Scientist: The site on this serine–tRNA ligase from a Crocinitomicaceae bacterium has a tryptophan among its many charged side chains. I have a 66-residue minibinder for it.

Target: MITLNDLTTEELQYVRSKWASEITEIDKEKARKQERLEARLESQGDDAAAKATLQADITHAESVRGVLVANNADAALIAAQDAVIAELQSELDAFGLSSSYVSPTDAILQQMGLDELAFASQKRADRIVEIDAI

Starting binder: MSKKKKERRKKLLKADKEGLNGLFEEFKKAKASGDKKLEKKLLREINSTYQEGQTILEALLEEEDD

A model of the two together, with the target as the first chain:
Amino acid sequence: MITLNDLTTEELQYVRSKWASEITEIDKEKARKQERLEARLESQGDDAAAKATLQADITHAESVRGVLVANNADAALIAAQDAVIAELQSELDAFGLSSSYVSPTDAILQQMGLDELAFASQKRADRIVEIDAI
Amino acid sequence: MSKKKKERRKKLLKADKEGLNGLFEEFKKAKASGDKKLEKKLLREINSTYQEGQTILEALLEEEDD
């Protein structure tokens, strides 16, 4: 294995400069990817909150329907309540596939990519510290 | 390029290859033992050591080109 102590001053300066430039580019790429992932997760969280509200509204509307049935309400009242439930369900269904969705598996893979960039940057920073200690 | 410079570069290239071979042997042992965390760590070290070696060998060539 080549050690940094095997290198001349000029070779160390070249390598140090190259690694410093690479750290800058790696850190930029990591920041860009992290910002994009965070934006997707925020959008997914907003969608999830809206879906939860609609689901709660549907649950409430179904409970009202249950009371109407239990009290032998007129068929027209039950049908009107069914229309309310159908409209709420249609609105929930409109949340279909979103381009911002991040699956649990995809989130893990994205985080693994960020961890690799962090490792690559830190490894180069550690090597620069070693050069400076010579 | 002088004979002394050529011999130094050849020695350094050999040292780089021997270091990578050593990491590959440790990677094979980790894979055979089923230690997935060590396997991943060694793959990272192999890739990092390869890239560092290429940058160092590049520096040897840049001295020749002034």

Colleague: That is the target's W19, and the binder's second helix lies against it. The first helix meets the target's N-terminal residues. Every structure and outcome here is computed, with no experimental confirmation.

Scientist: The first round changes the binder by E62P+E63D. Better or worse than the start?

Colleague: Far worse, in prediction, with no reliable pose. E62 rested on the target's Y14, and E63 hydrogen-bonded to its T8. Proline may disrupt the helix end, though the shorter aspartate could also contribute.

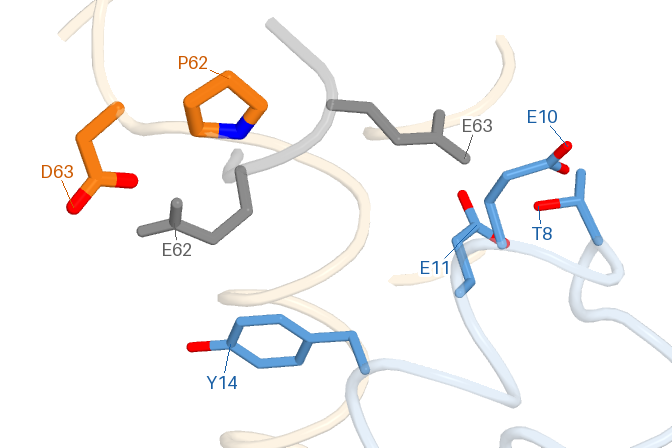
E62P+E63D overlaid on the earlier pose near target T8, E10, E11 and Y14, with old side chains gray, new ones orange and target residues blue. Each close-up shows one of several predicted models, with close polar atoms joined by dashes; a bond that most other predictions lack is treated as absent in the text.

Scientist: What does L12W+A15F+E52Q do to affinity?

Colleague: Predicted affinity falls sharply, and the placement becomes uncertain. L12 and A15 sat against the target's M1, I2 and D6, where large rings may not fit. Glutamine also lacks the charge for E52's salt bridge to target R127.

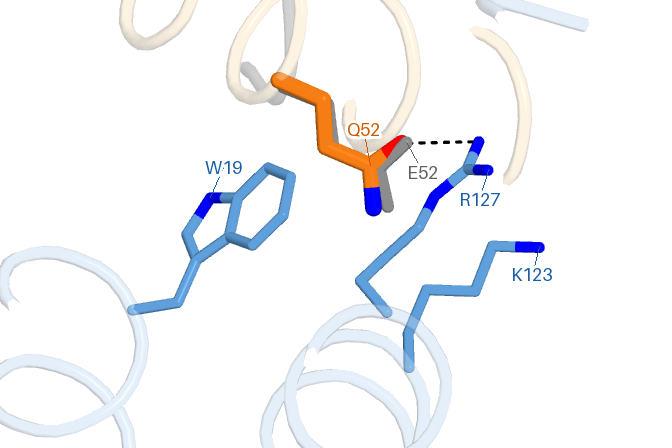
E52Q with target W19, K123 and R127.

Scientist: True or false: R8N+L12I+A59G boosts affinity.

Colleague: False; modelled binding is far weaker, with no dependable pose. R8 paired with target E11 and hydrogen-bonded to the backbone of target D6. Asparagine is shorter and neutral, isoleucine reshapes the contact with target I2, and glycine removes a methyl from against target Y14. Any could matter.

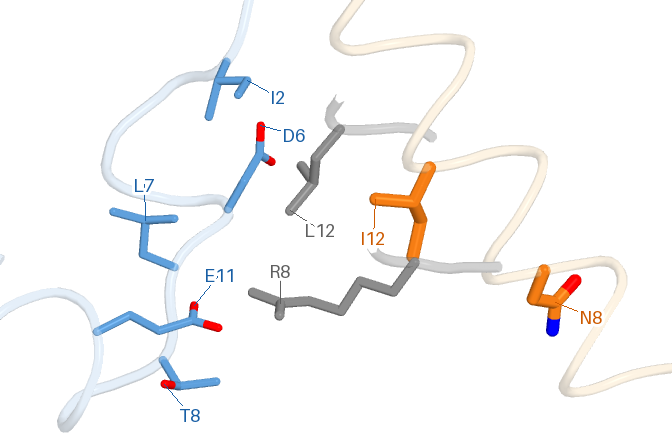
R8N+L12I overlaid on the earlier pose near target I2, D6 and E11.

Scientist: Would R44W+L60I+E62A bind better or worse?

Colleague: Better, by prediction, so it becomes the baseline. W44 gives up arginine's salt bridge to target E116 but lies against the target's D115, E116 and F119, plausibly a good surface for a broad ring. I60 shifts from target E11 to the hydrophobic L7, while A62 lets go of Y14. Binder E45 also gains a salt bridge to target K123, and I56 reaches target W19. The three changes share the credit.

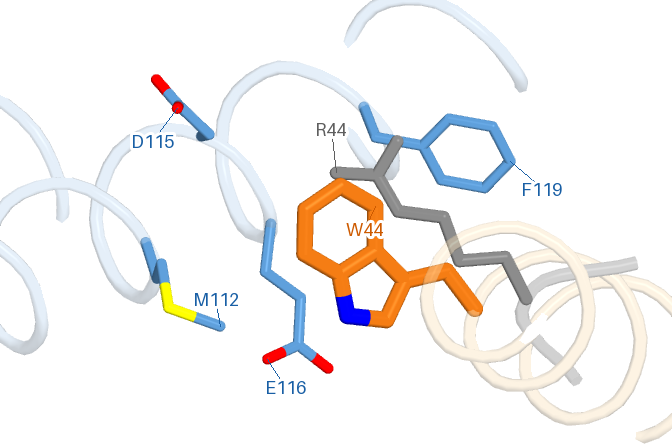
R44W with target M112, D115, E116 and F119.

Scientist: How does R8Y+D16V+E52S affect affinity?

Colleague: It is expected to drop steeply, and no pose is convincing. D16 touched target I2, R8 paired with target E11, and E52 with target K123 and R127. Removing charge pairs from both helices may be too much.

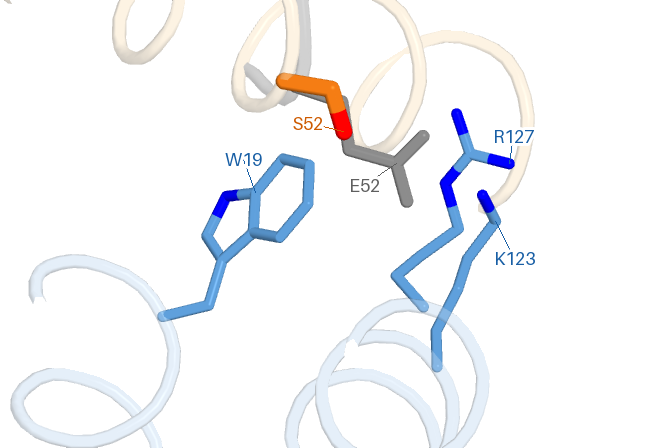
E52S overlaid on the earlier pose near target W19, K123 and R127.

Scientist: True or false: R8K+W44R raises affinity.

Colleague: False; predicted binding is much poorer, with no trustworthy pose. The ring against target F119 goes, and lysine keeps R8's charge without its forked hydrogen-bonding group. The start held a pose with R44, so I suspect R8K contributes.

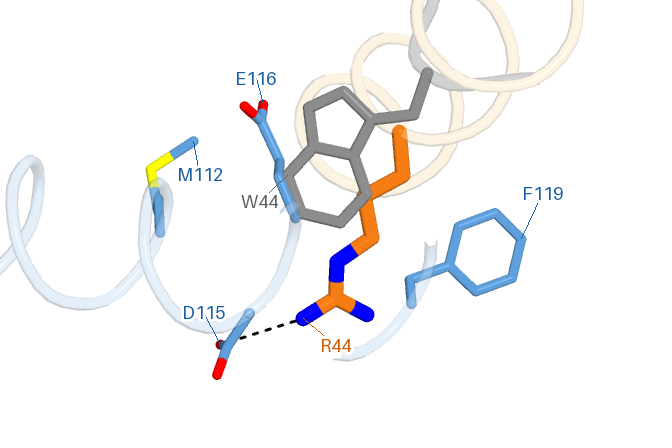
W44R with target D115, E116 and F119.

Scientist: Is K10A+S48H better or worse than the baseline?

Colleague: Better in the calculation, and both changes carry forward. S48 touched only target K123. H48 hydrogen-bonds to the target's E116 and R124 and nestles against F119, A120 and K123, while binder T49 gains a hydrogen bond to K123. Histidine can both donate and accept hydrogen bonds, which suits this mixed patch. It is the likelier cause, since binder position 10 has no lasting target contact, but it isn't tested alone.

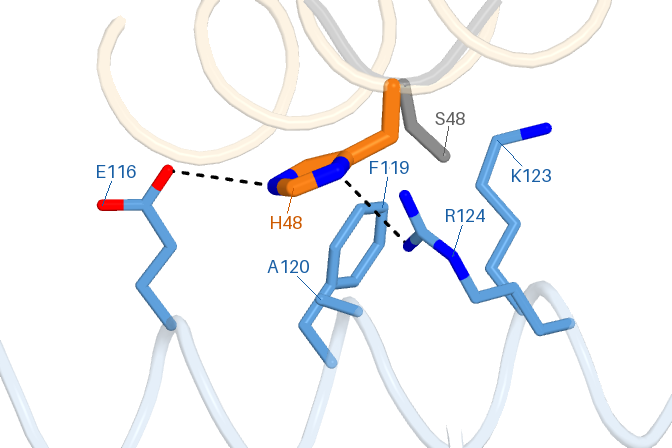
S48H with target E116, F119, A120, K123 and R124.

Scientist: What happens to affinity with D16T+K40V+E63S?

Colleague: Predicted affinity stays about level, so the baseline stands. S63 replaces an acid near target E10 and hydrogen-bonds to target E11. V40 settles on target M112, and binder K11 pairs with target D6. Perhaps offsetting that, T16 only grazes target I2, and H48 loses target E116, F119 and A120.

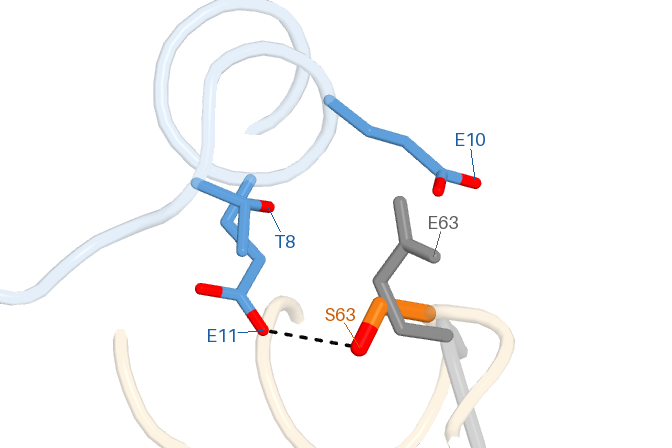
E63S with target T8, E10 and E11.

Scientist: True or false: G19K+E58D strengthens binding.

Colleague: False; computed affinity goes down. Binder K19 gains contact with target M1, but binder T49 loses M1 and its hydrogen bond to target K123. The shorter D58 no longer hydrogen-bonds to target Y14, nor H48 to target E116. The lysine may be nudging the binder out of position.

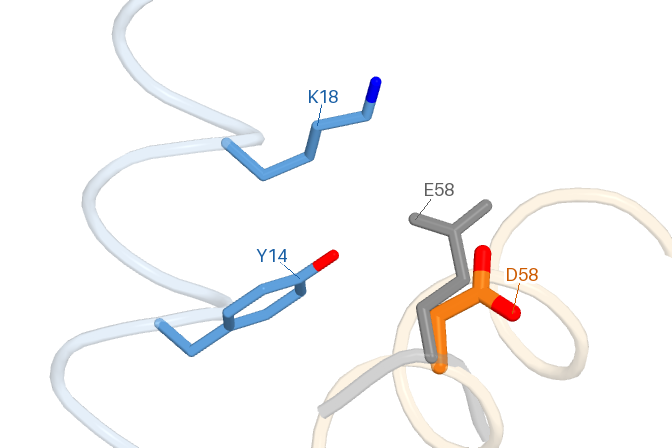
E58D with target Y14 and K18.

Scientist: Does I56T+A59V+I60T bind better or worse?

Colleague: Much worse, as modelled, with no settled pose. I56 covered the target's I2, L7 and W19, and I60 its L7. Threonines put hydroxyls into that hydrophobic cluster, and valine may crowd the spot A59 filled beside target E11 and Y14.

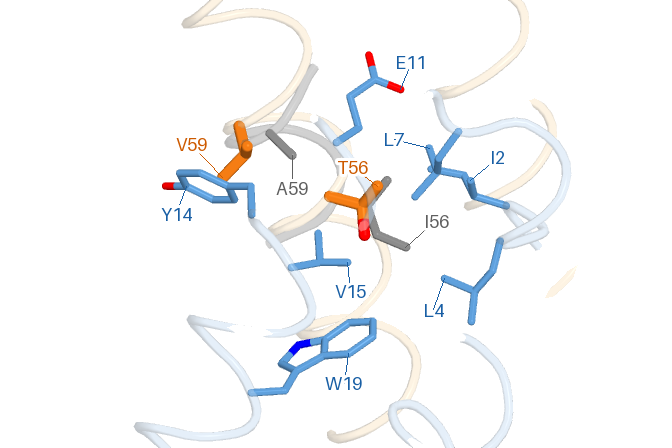
I56T+A59V overlaid on the earlier pose near target I2, L7, Y14 and W19.

Scientist: What does D16T+G53A do?

Colleague: It cuts predicted affinity heavily and leaves the pose unresolved. D16 leaned on target I2, while G53 had no regular target contact. D16T was tolerated in another combination, so the added methyl is a suspect, though the contacts don't explain so large a loss.

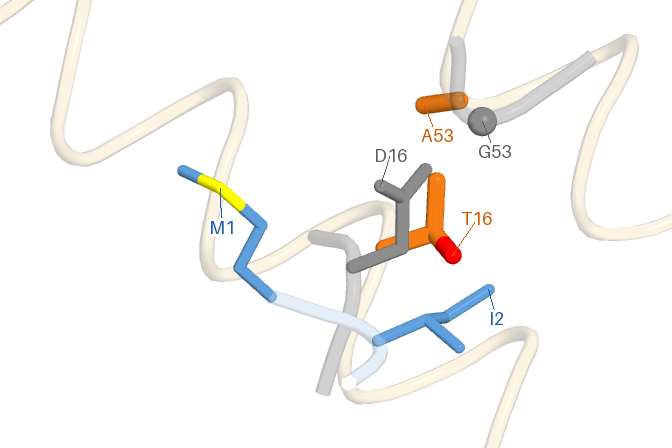
D16T+G53A overlaid on the earlier pose near target M1 and I2.

Scientist: True or false: G53A+E58D improves affinity.

Colleague: False; it is predicted to fall. A53 just brushes target I2, and D58 loses its hydrogen bond and most of its contact with target Y14. Both G53A variants fare worse, hinting that there is little room there.

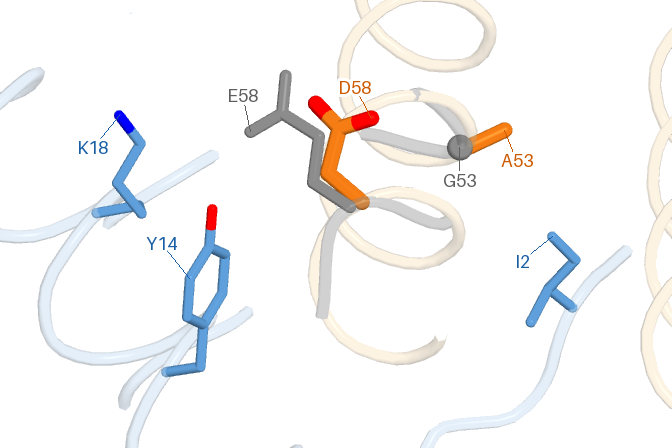
G53A+E58D with target I2, Y14 and K18.

Scientist: Would E58Q+E63G be better or worse?

Colleague: Neither; expected binding is about the same, and the baseline stays. Q58 rests on target Y14 without the hydrogen bond. G63 gives up contact with target E10 and E11, but also sheds a repelling charge. Neither glutamate seems essential.

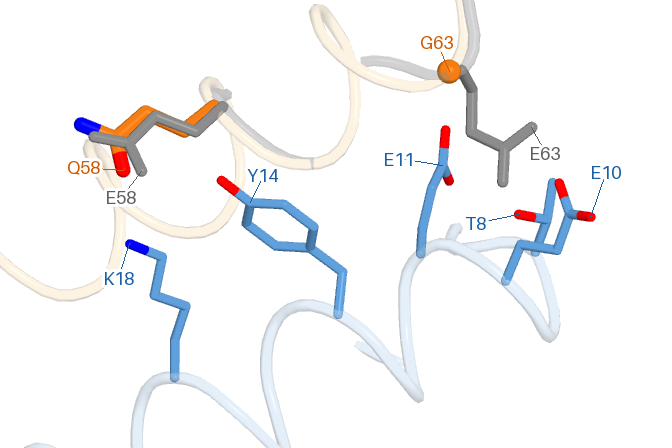
E58Q+E63G with target E10, E11, Y14 and K18.

Scientist: How does affinity respond to R8S+D16Q?

Colleague: It declines in the prediction. Neither new residue keeps a target contact, so the links from these positions to the target's D6, E11 and I2 vanish. Binder T49 also leaves target M1. The first helix probably loses some grip.

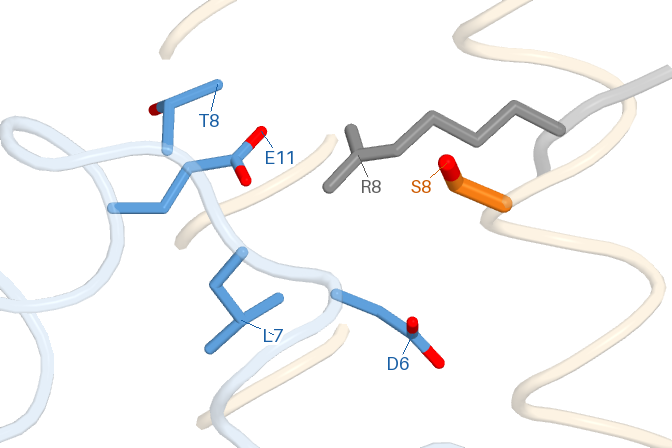
R8S with target D6, L7, T8 and E11.

Scientist: True or false: D16T+E58D+E63S increases affinity.

Colleague: False; modelled affinity is roughly unchanged, so nothing carries forward. T16 trades target I2 for a faint touch on M1, and D58 stays on target Y14 without hydrogen-bonding. Again S63 bonds to target E11, binder K11 pairs with target D6, and H48 loses contacts. E58D is tolerable here, which suggests its partners contributed to the earlier drops.

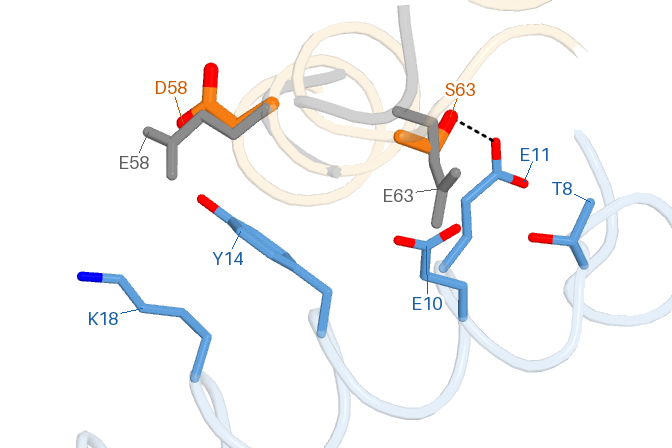
E58D+E63S with target E10, E11, Y14 and K18.

Scientist: Is R8N+E52D+I60L better or worse?

Colleague: Far worse, by prediction, with no credible pose. Besides removing R8's pairing with target E11, it alters the branching against target L7. Aspartate keeps E52's charge but may be too short to lie across target W19 and reach K123 and R127.

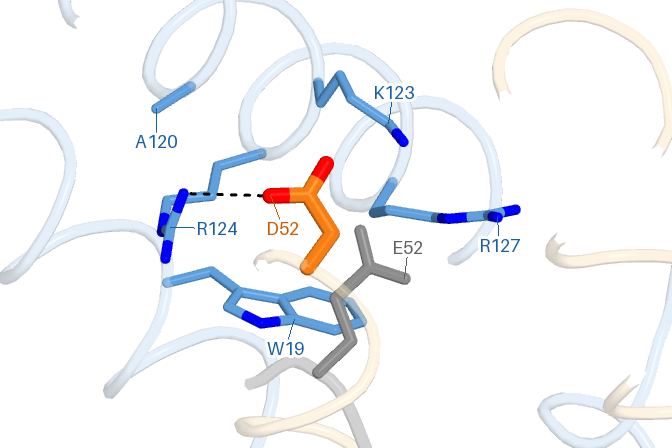
E52D with target W19, K123 and R127.

Scientist: What does W44Y+H48W do to affinity?

Colleague: It lowers the predicted affinity. Y44 keeps target E116 and F119 and hydrogen-bonds to the M112 backbone, while binder K40 pairs with target D115. But W48 lies toward target W19 and R127, without histidine's hydrogen bonds. Binder T49 and E52 lose their polar links to target K123, so the larger ring may disturb that network.

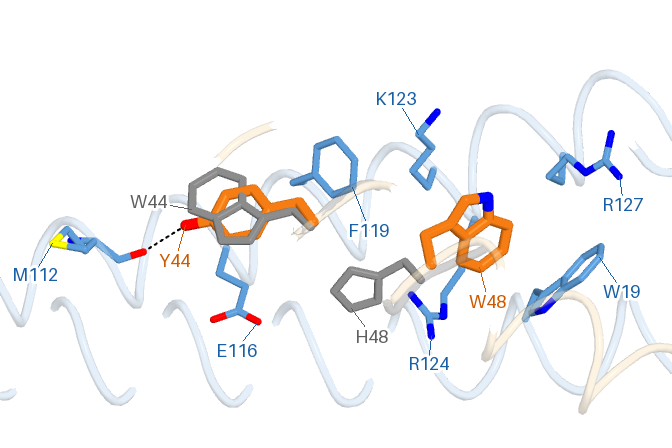
W44Y+H48W with target W19, M112, E116, F119, K123 and R127.

Scientist: True or false: G19W+A59I boosts affinity.

Colleague: False; computed binding weakens greatly, and the placement is unreliable. G19 skimmed target M1, and A59 fitted against target E11 and Y14. Either bulky replacement could hold the proteins apart.

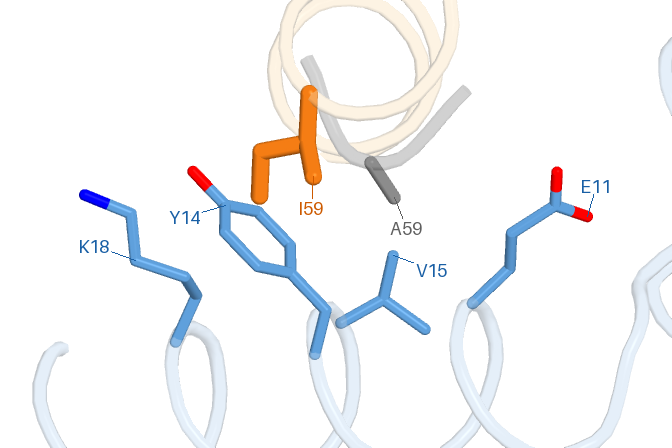
A59I overlaid on the earlier pose near target E11, Y14, V15 and K18.

Scientist: Does A15G+T49D bind better or worse?

Colleague: Far worse, in prediction. G15 keeps its backbone hydrogen bond to target M1, and D49 forms salt bridges with target K123 and R127. However, position 49 no longer touches M1, and H48 loses its bond to target E116. These contacts don't explain the size of the drop, though glycine may loosen the first helix.

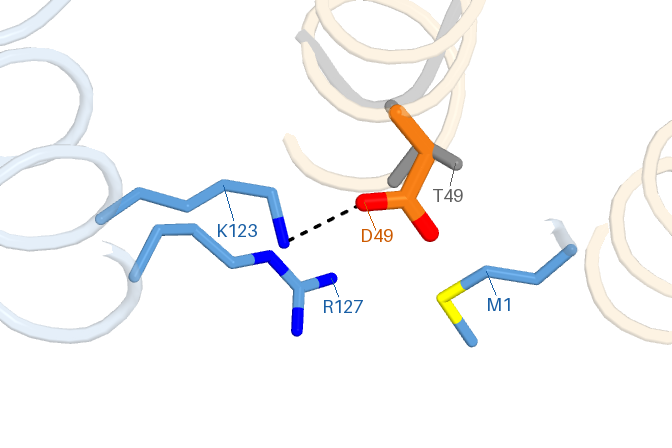
T49D with target M1, K123 and R127.

Scientist: Which design comes out best overall?

Colleague: The one carrying K10A+R44W+S48H+L60I+E62A, which has a confidently modelled interface and is predicted to bind far better than the start.

Final binder: MSKKKKERRAKLLKADKEGLNGLFEEFKKAKASGDKKLEKKLLWEINHTYQEGQTILEAILAEEDD

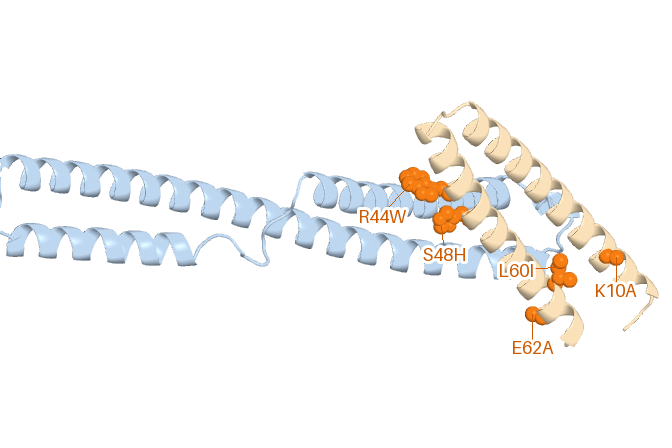
The final complex, with the target pale blue, the binder pale orange and side chains that differ from the start as orange spheres.

Scientist: So what does this target want from a binder?

Colleague: Changes came in groups, so each position's role is an inference. The predictions favor tryptophan at binder position 44 against target F119, histidine at 48 bonding to target E116 and R124, and glutamate at 52 reaching target K123 and R127, with threonine beside it at 49. They favor isoleucines at 56 and 60 for the target's I2, L7 and W19 cluster. On the first helix, they favor arginine at 8 for target D6 and E11, with leucine at 12 and alanine at 15 against the target's N-terminus.

Binder positions 58 and 63 look more forgiving. The predictions argue against enlarging the binder's G19, G53 or A59, putting polar groups into the hydrophobic cluster, replacing R8 or E52, and placing proline in the second helix.